The target was the transcription elongation factor GreA/GreB C-terminal domain-containing protein.

Target sequence: MAKPKIILSEQDVERLETMLENQDKLSETMLQLEDELARAEVIKPEDMPSNIVTMHARALLTIAPSTEPVEITLVYPHEFKGEKGQVNVVAPIGTAILGLAEGQTIEWPQPDGQLMKVTIEKVLYQPEREGDYL

Starting nanobody, numbered sequentially along the chain: QVQLQESGGGLVEAGGSLRLSCLGSGLFSSLDFVGWFRQAPGKEREFVASILINIDITNYADSVKGRFTISRDNAKNTVYLQMSSLKPEDTAVYYCAGDGFGGPLVWGQGTQVTVSS

Computed backbone of the complex, before any changes:
């Protein structure tokens, strides 16, 4: 399933573009992220809808076939420490969920041919909604 | 750049247990998926179990559900496969594989598991 058009803040786009520019070589996922940034609707952080998974958001996801939700925090590569719940934005699942809204679903295949289906159940924390412009 | 090394294989009687380890080196934290696969002589490699690193979403082949458990210890850069209630049909070379950021899978060299009746 193709990823829908996403909405990103000016701050997230600037930081994500800087992160990608600092890479010597871009992985396939990084190239996908670059394309998504180029086609995204870019708005001011204060205008960001409150239900969007933005950078540093904490979100509750369901990943089929499991019905048990998981809580994640979306982080930049330099912040990634491998801690429980951290999702690197340049990992396939991180790139897949960035900019999605509550209720949206994206599907992608695993290496063994099984299909993963990720649904954004709730955005528990969003910097833009809370006024935490980091 | 990630390198994977399996260990913990061996000979075990039917009904027994083994714990396989998949040790990652390099940028293990760059993986979002680690899976175990196995290949018996004369057969194609088949999926056994997988885990999405850091969020602990697991998946299992039907043939091993309820008997095998995948887990991880990120501090040790290690993914485990706890195998219980082993059957002769579980005899195979077990491989771990990782998928980092949309690239091709990185494979370990494999560890032999032999289950005797």
């Amino acid at each position: 399933m193709a990823k829908p058009k996403i909405i990103l803040s000016e701050q997230d786009v600037e930081r994500l573009e800087t992160m990608l520019e600092n890479q010597d070589k871009l992985s396939e996922t990084m190239l996908q992220l670059e394309d998504e940034l180029a086609r995204a609707e870019v708005i001011k952080p204060e205008d960001m809808p409150s239900n969007i998974v933005t950078m540093h958001a904490r979100a509750l996801l369901t990943i089929a076939p499991s019905t048990e939700p998981v809580e994640i925090t979306l982080v930049y590569p330099h912040e990634f420490k491998g801690e429980k719940g951290q999702v690197n934005v340049v990992a396939p699942i991180g790139t897949a969920i960035l900019g999605l809204a509550e209720g949206q679903t994206i599907e992608w295949p695993q290496p063994d041919g099984q299909l993963m289906k990720v649904t954004i159940e709730k955005v528990l924390y969003q910097p833009e909604r809370e006024g935490d412009y980091l | 750049q990630v390198q994977l090394q399996e260990s913990g294989g061996g000979l075990v009687e039917a009904g027994g247990s083994l714990r396989l380890s998949c040790l990652g080196s390099g940028l293990f934290s760059s993986l979002d998926f680690v899976g175990w696969f196995r290949q018996a002589p004369g057969k194609e490699r088949e999926f056994v179990a997988s885990i999405l690193i850091n969020i602990d979403i697991t998946n299992y082949a039907d043939s091993v559900k309820g008997r095998f458990t995948i887990s991880r210890d990120n501090a040790k850069n290690t993914v485990y496969l706890q195998m219980s209630s082993l059957k002769p049909e579980d005899t195979a070379v077990y491989y771990c594989a990782g998928d980092g950021f949309g690239g091709p899978l990185v494979w370990g060299q494999g560890t032999q598991v032999t289950v005797s009746s």

Every structure and binding outcome described here was computed, and none was measured.

## Mutant 1: D32V/F33I/D99W

In the binder's CDR1, D32 lay against the target's A91 and P92, and F33 against its Q110 and P111. D99, in CDR3, also met P111. Together, the substitutions were predicted to make the binder far less potent than the starting design, which remained the template. The mutant could not be placed reliably on the target. Removing two charges and reshaping three contact residues may have spoiled the fit, but their effects could not be separated.

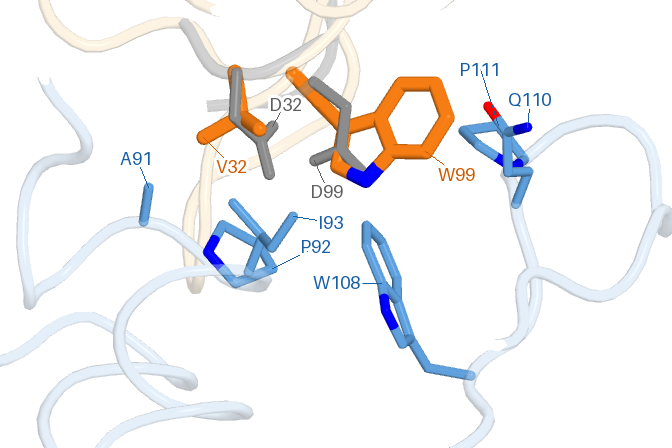
D32V and D99W (old side chains gray, new ones orange) are laid onto the earlier pose near target A91, P92 and P111 (blue). Throughout, dashed lines are the polar contacts of just the one model drawn; a bond that most other predictions lack is treated as absent in the text.

## Mutant 2: N54K

Binder N54, in CDR2, rested against target loop residues F80 and G82. It made a backbone-to-backbone hydrogen bond with G85 and also bonded to the backbone of Q86. For predicted binding, N54K was detrimental. No dependable binding mode emerged, perhaps because a long, charged lysine was hard to accommodate where the two backbones came so close.

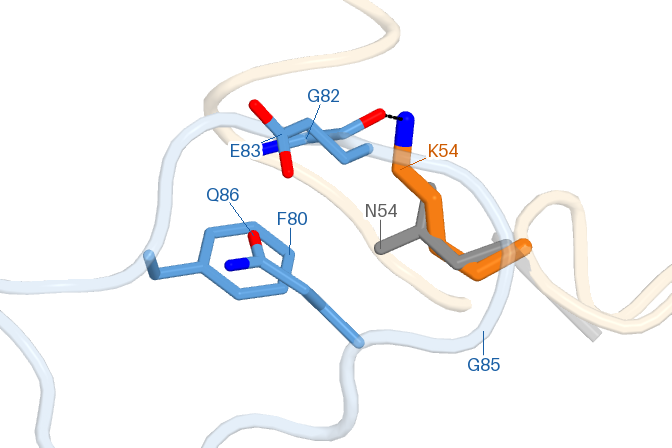
N54K is shown with target F80, G82, G85 and Q86.

## Mutant 3: N54D/N59S/L105V

Besides replacing N54 at the target's F80–G85 loop, this mutant shortened two binder residues. N59, in CDR2, had only grazed target D112 and Q114, while L105, in CDR3, had leaned on P111. The computed effect was strongly unfavorable for binding, and the nanobody's position became uncertain. Either the new charge by the loop or reduced contact with P111 could have contributed.

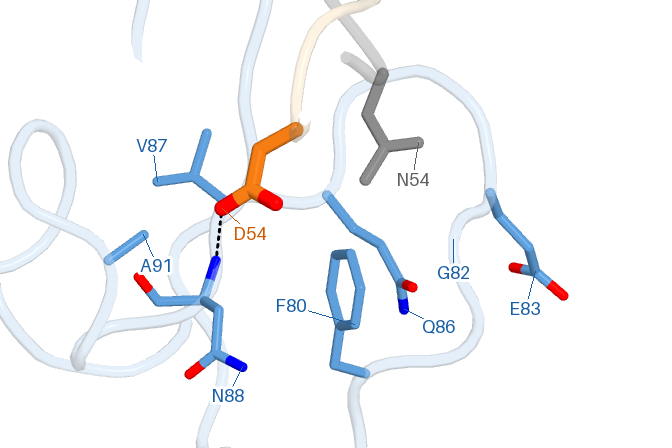
N54D is shown near target F80, G82, Q86 and N88.

## Mutant 4: D32I

Here only binder D32, the neighbor of target A91 and P92, was replaced. Taking on D32I led to a large predicted loss of binding, with no trustworthy pose. Isoleucine might seem a natural partner for alanine and proline, but its branched, nonpolar side chain apparently could not stand in for aspartate. The contacts did not reveal why.

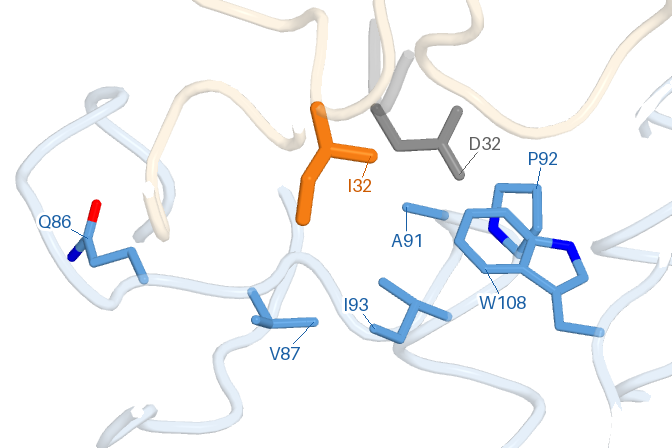
D32I is shown with target A91, P92 and I93.

## Mutant 5: I55L/D99E/L105F

Binder I55, in CDR2, brushed a hydrophobic patch made of target I63, V70, I72, V87 and I93. D99 and L105 both contacted target P111. These substitutions left the binder about as potent as the template in the prediction, and they were not carried forward. L55 settled more firmly against I72 and V87, while E99 and F105 still met P111. Each substitution preserved acidic or hydrophobic character, which probably explained the tolerance.

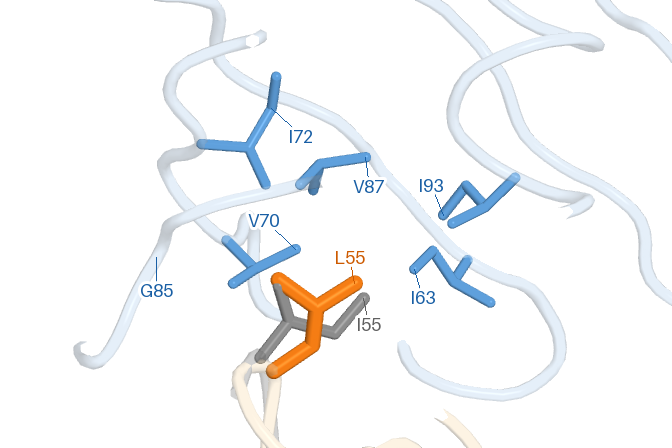
I55L is shown among target I63, V70, I72, V87 and I93.

## Mutant 6: F33I

This substitution exchanged the binder's aromatic F33, which sat against target Q110 and P111, for a branched aliphatic residue. For modelled binding, F33I was detrimental, and the complex lacked a well-defined arrangement. Aromatic rings offer proline a broad, flat face, so hydrophobicity alone was probably not enough here.

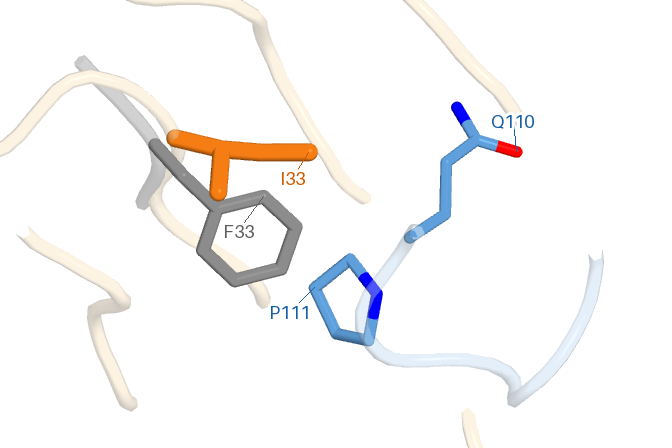
F33I is shown beside target Q110 and P111.

## Mutant 7: N54D/N59Q/L105W

Aspartate again replaced binder N54 beside target F80 and G82. This time N59, at the fringe of target D112 and Q114, and L105, against P111, were both enlarged. The predicted effect on binding was very unfavorable, and no convincing pose was found. Since both shrinking and enlarging positions 59 and 105 had ended this way, suspicion fell on the shared N54D.

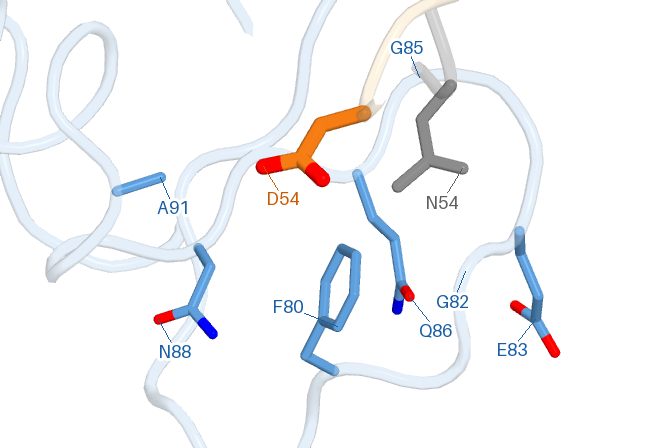
N54D is shown near target F80, G82, E83 and G85.

## Mutant 8: N54D

On its own, N54D kept nearly the same shape against the target's F80–G85 loop while turning the binder's amide into a carboxylate. The result was a large computed loss of binding, again without a reliable pose. N54D was thus sufficient to account for the losses in mutants 3 and 7. A negative charge was probably poorly accommodated beside the target's backbone carbonyls, to which aspartate's side chain could not donate a hydrogen bond.

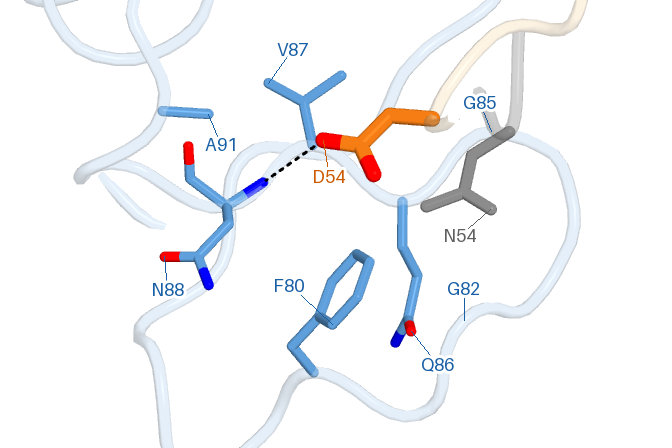
N54D is shown with target F80, G82, G85 and Q86.

## Mutant 9: F33N

A small polar amide replaced the binder's F33 ring next to target Q110 and P111. The binder was predicted to be less potent than the template, and its placement was unresolved. As with isoleucine, the likely cause was the loss of a flat surface against the proline.

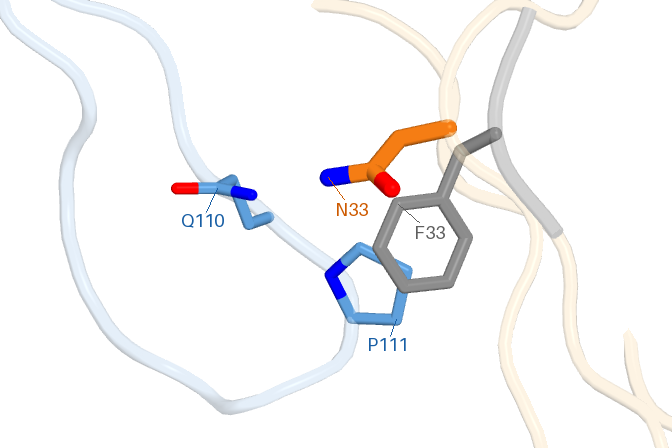
F33N is shown beside target Q110 and P111.

## Mutant 10: N54G

This substitution removed the side chain of binder N54, which had contacted target F80 and G82 in a loop that the residue also held through a backbone bond to G85. For predicted binding, N54G was beneficial, and this mutant became the template.

G54 kept the backbone hydrogen bond with G85 and gave up the other contacts, including the bond to Q86. The asparagine side chain was evidently dispensable. Glycine may have let the backbones meet with less crowding or strain, without the charge that lysine and aspartate had brought.

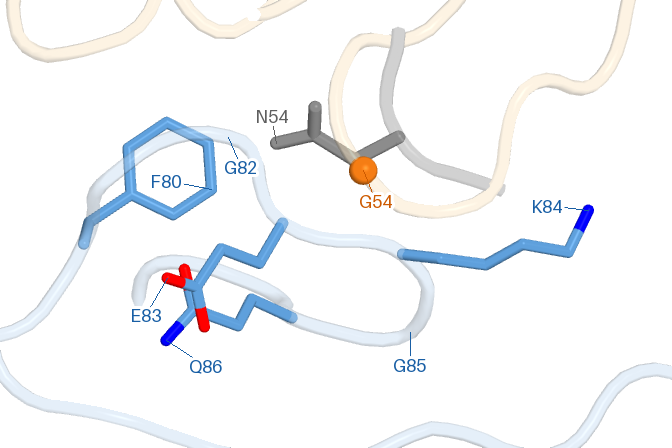
N54G is shown with target F80, G82, G85 and Q86.

## Mutant 11: F33N

F33N was next made on the template carrying G54, where the binder's ring lay against target P111 and D112. The modelled effect was strongly unfavorable for binding, and no credible pose remained. The gain at position 54 did not appear to relieve the need for an aromatic contact at P111.

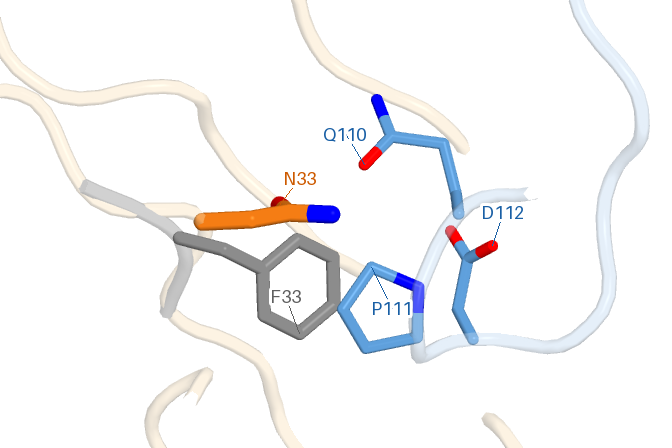
F33N is laid onto the earlier pose near target Q110, P111 and D112.

## Mutant 12: L52V/I57T/P104G

In this template, two of the binder's CDR2 residues made only glancing contacts, L52 with target Q110 and I57 with target I63 and V70. P104, in CDR3, had no consistent partner. Taking on all three substitutions improved predicted binding, and they were carried forward in the new template.

V52 now rested against target M116 and T57 against I63, while G104 still made no lasting contact. The smaller side chains may have seated CDR2 better, or glycine may have relaxed CDR3. None was tested alone, so the credit belonged to the set.

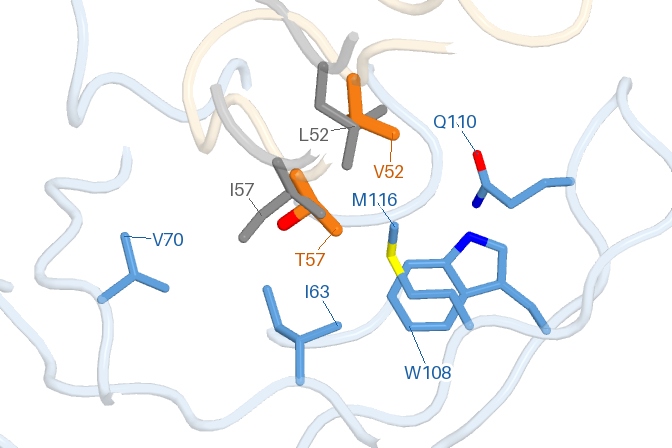
I57T and L52V are shown with target I63, V70, Q110 and M116.

## Mutant 13: G102N

Binder G102, in CDR3, lightly touched the target's helical residues E28, T29 and P92. G102N was predicted to make the binder much less potent than the template.

The nanobody moved, leaving N102 just skimming E28. Binder D32 gained contact with P92, but T57 left I63, D99 left P111, and F101 lost its backbone hydrogen bond to target S27. CDR3 probably needed glycine's small size or backbone freedom to lie properly.

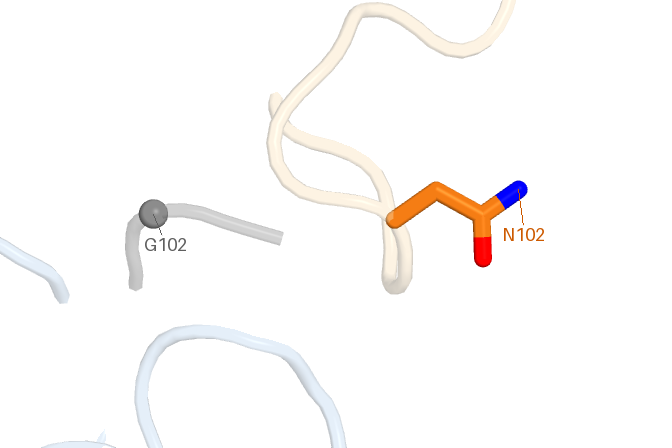
G102N is shown with the old binder laid onto the new pose, and no target residue near enough to draw.

## Mutant 14: F28R

Binder F28, in CDR1, was only loosely in contact with target F80, K81 and G82. For computed binding, F28R was beneficial, and it joined the template.

R28 lay against K81 and formed a backbone-to-backbone hydrogen bond with G82, while binder I53 gained contacts with F80 and G82. In exchange, V52 left target M116 and F101 lost its backbone bond to target T29. With arginine beside lysine, a salt bridge could not explain the gain. More likely, the substitution let CDR1 and CDR2 close more snugly around the loop.

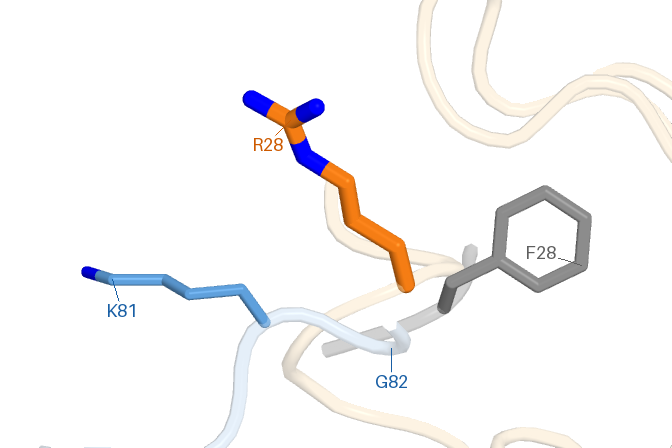
F28R is shown with target K81 and G82.

## Mutant 15: G102R

In the template carrying R28, binder G102 sat at the edge of target S27, E28, T29 and P92. The predicted effect of G102R was highly unfavorable for binding.

Although the acidic E28 might have seemed a partner, R102 found no steady contact. Binder D32 picked up P92, but R28 lost its bond to G82, D99 left P111, and F101 left target N88. Two quite different side chains had now disturbed distant contacts, supporting a need for glycine itself.

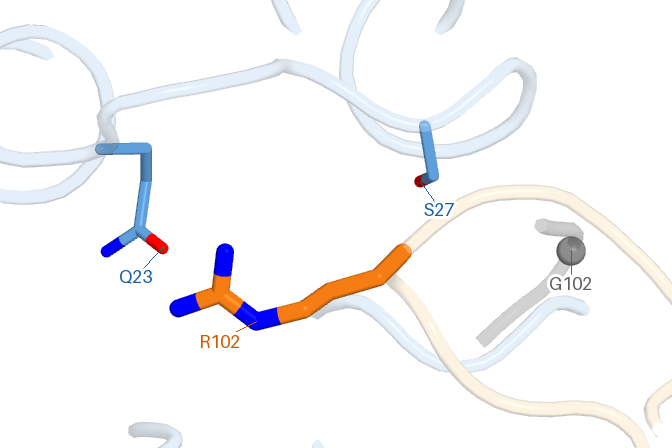
G102R is shown near target Q23 and S27, with the old binder laid onto the new pose.

## Mutant 16: D32R

This substitution reversed the charge of binder D32, by now resting against target A91, and lengthened its side chain. It produced a large modelled loss of binding.

The nanobody changed position, and R32 had no stable partner. Binder F33 gained target Q110 and I55 gained I63, but R28's bond to G82 and I53's contacts with F80 and G82 disappeared. Taken with D32I, this suggested that the site favored a short acidic residue, though size and charge were not tested separately.

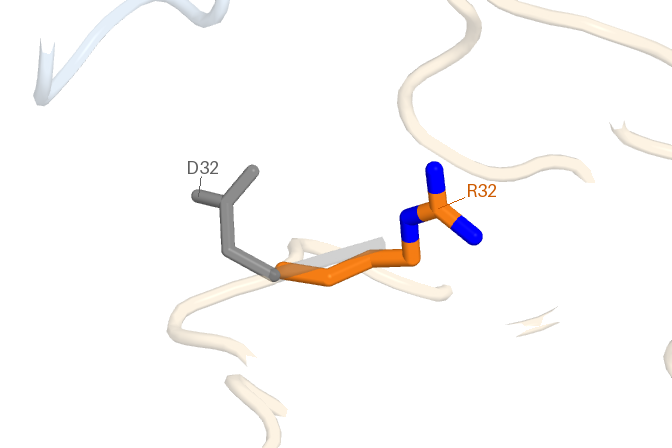
D32R is shown with the old binder laid onto the new pose, and no target residue within drawing range.

## Mutant 17: R28F/S29D/G54N

This mutant restored two starting residues and added an aspartate to CDR1. In the template, binder R28 contacted target K81 and bonded to G82, S29 grazed F80, and G54 bonded to G85. The combination was predicted to leave the binder far less potent, and it yielded no reliable complex. Undoing two favorable substitutions at the same loop probably accounted for much of this, leaving the role of S29D unknown.

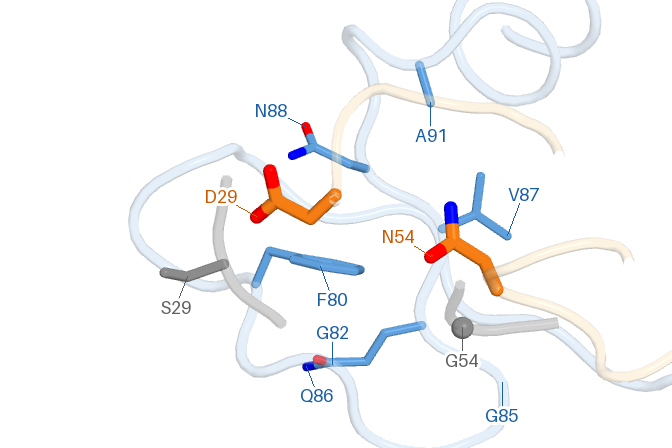
G54N and S29D are shown near target F80, G82, G85 and Q86.

## Mutant 18: G54D

Aspartate replaced binder G54, whose backbone was hydrogen-bonded to target G85. For predicted binding, G54D was severely detrimental, and the binding mode could not be established. The other accumulated substitutions had apparently not made this loop any more tolerant of a carboxylate.

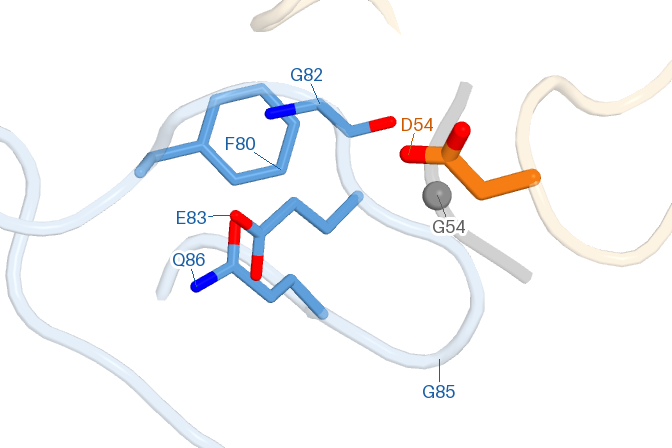
G54D is shown with target F80, G82, E83, G85 and Q86.

## What the predictions favored

The best design was mutant 14, carrying F28R/L52V/N54G/I57T/P104G. It was predicted to bind far better than the starting nanobody, although its modelled interface was only moderately certain.

Final sequence: QVQLQESGGGLVEAGGSLRLSCLGSGLRSSLDFVGWFRQAPGKEREFVASIVIGIDTTNYADSVKGRFTISRDNAKNTVYLQMSSLKPEDTAVYYCAGDGFGGGLVWGQGTQVTVSS

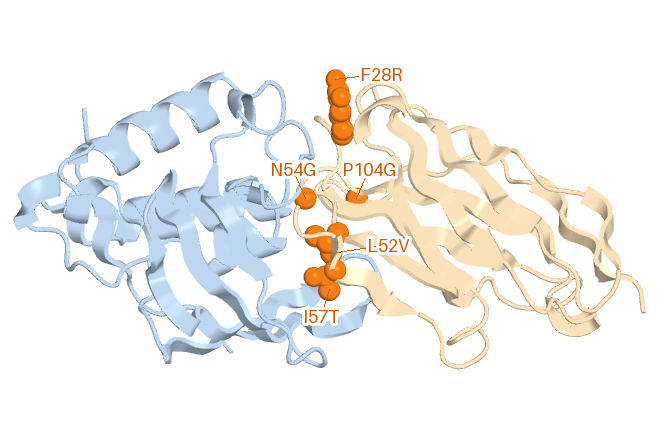
The final complex is shown with the target pale blue, the binder pale orange and the side chains that differ from the start as orange spheres.

The predictions favored a close grip on the backbone of the target's F80–G85 loop. Binder R28 and G54 bonded to G82 and G85, framework residues R72 and N74 bonded to the backbones of G82 and K81, and hydrophobic I53 covered F80 and G82. Position 54 did best as glycine, and position 28 did better as arginine than as phenylalanine.

At target P111 and D112, the models favored an aromatic residue at binder position 33, supported by F47, D99 and a hydrogen bond from S50 to D112. Near target A91, they favored keeping aspartate at 32. Binder F101, never substituted, spanned target F80, N88, V90 and A91 and bonded to S27 through its backbone, while neighboring position 102 did best as glycine. The smaller residues at 52, 57 and 104 were favored only as a group.

By these predictions, the things to avoid were a charged side chain at 54, especially aspartate, loss of the ring at 33, a bulky hydrophobic or basic residue at 32, and an added side chain at 102.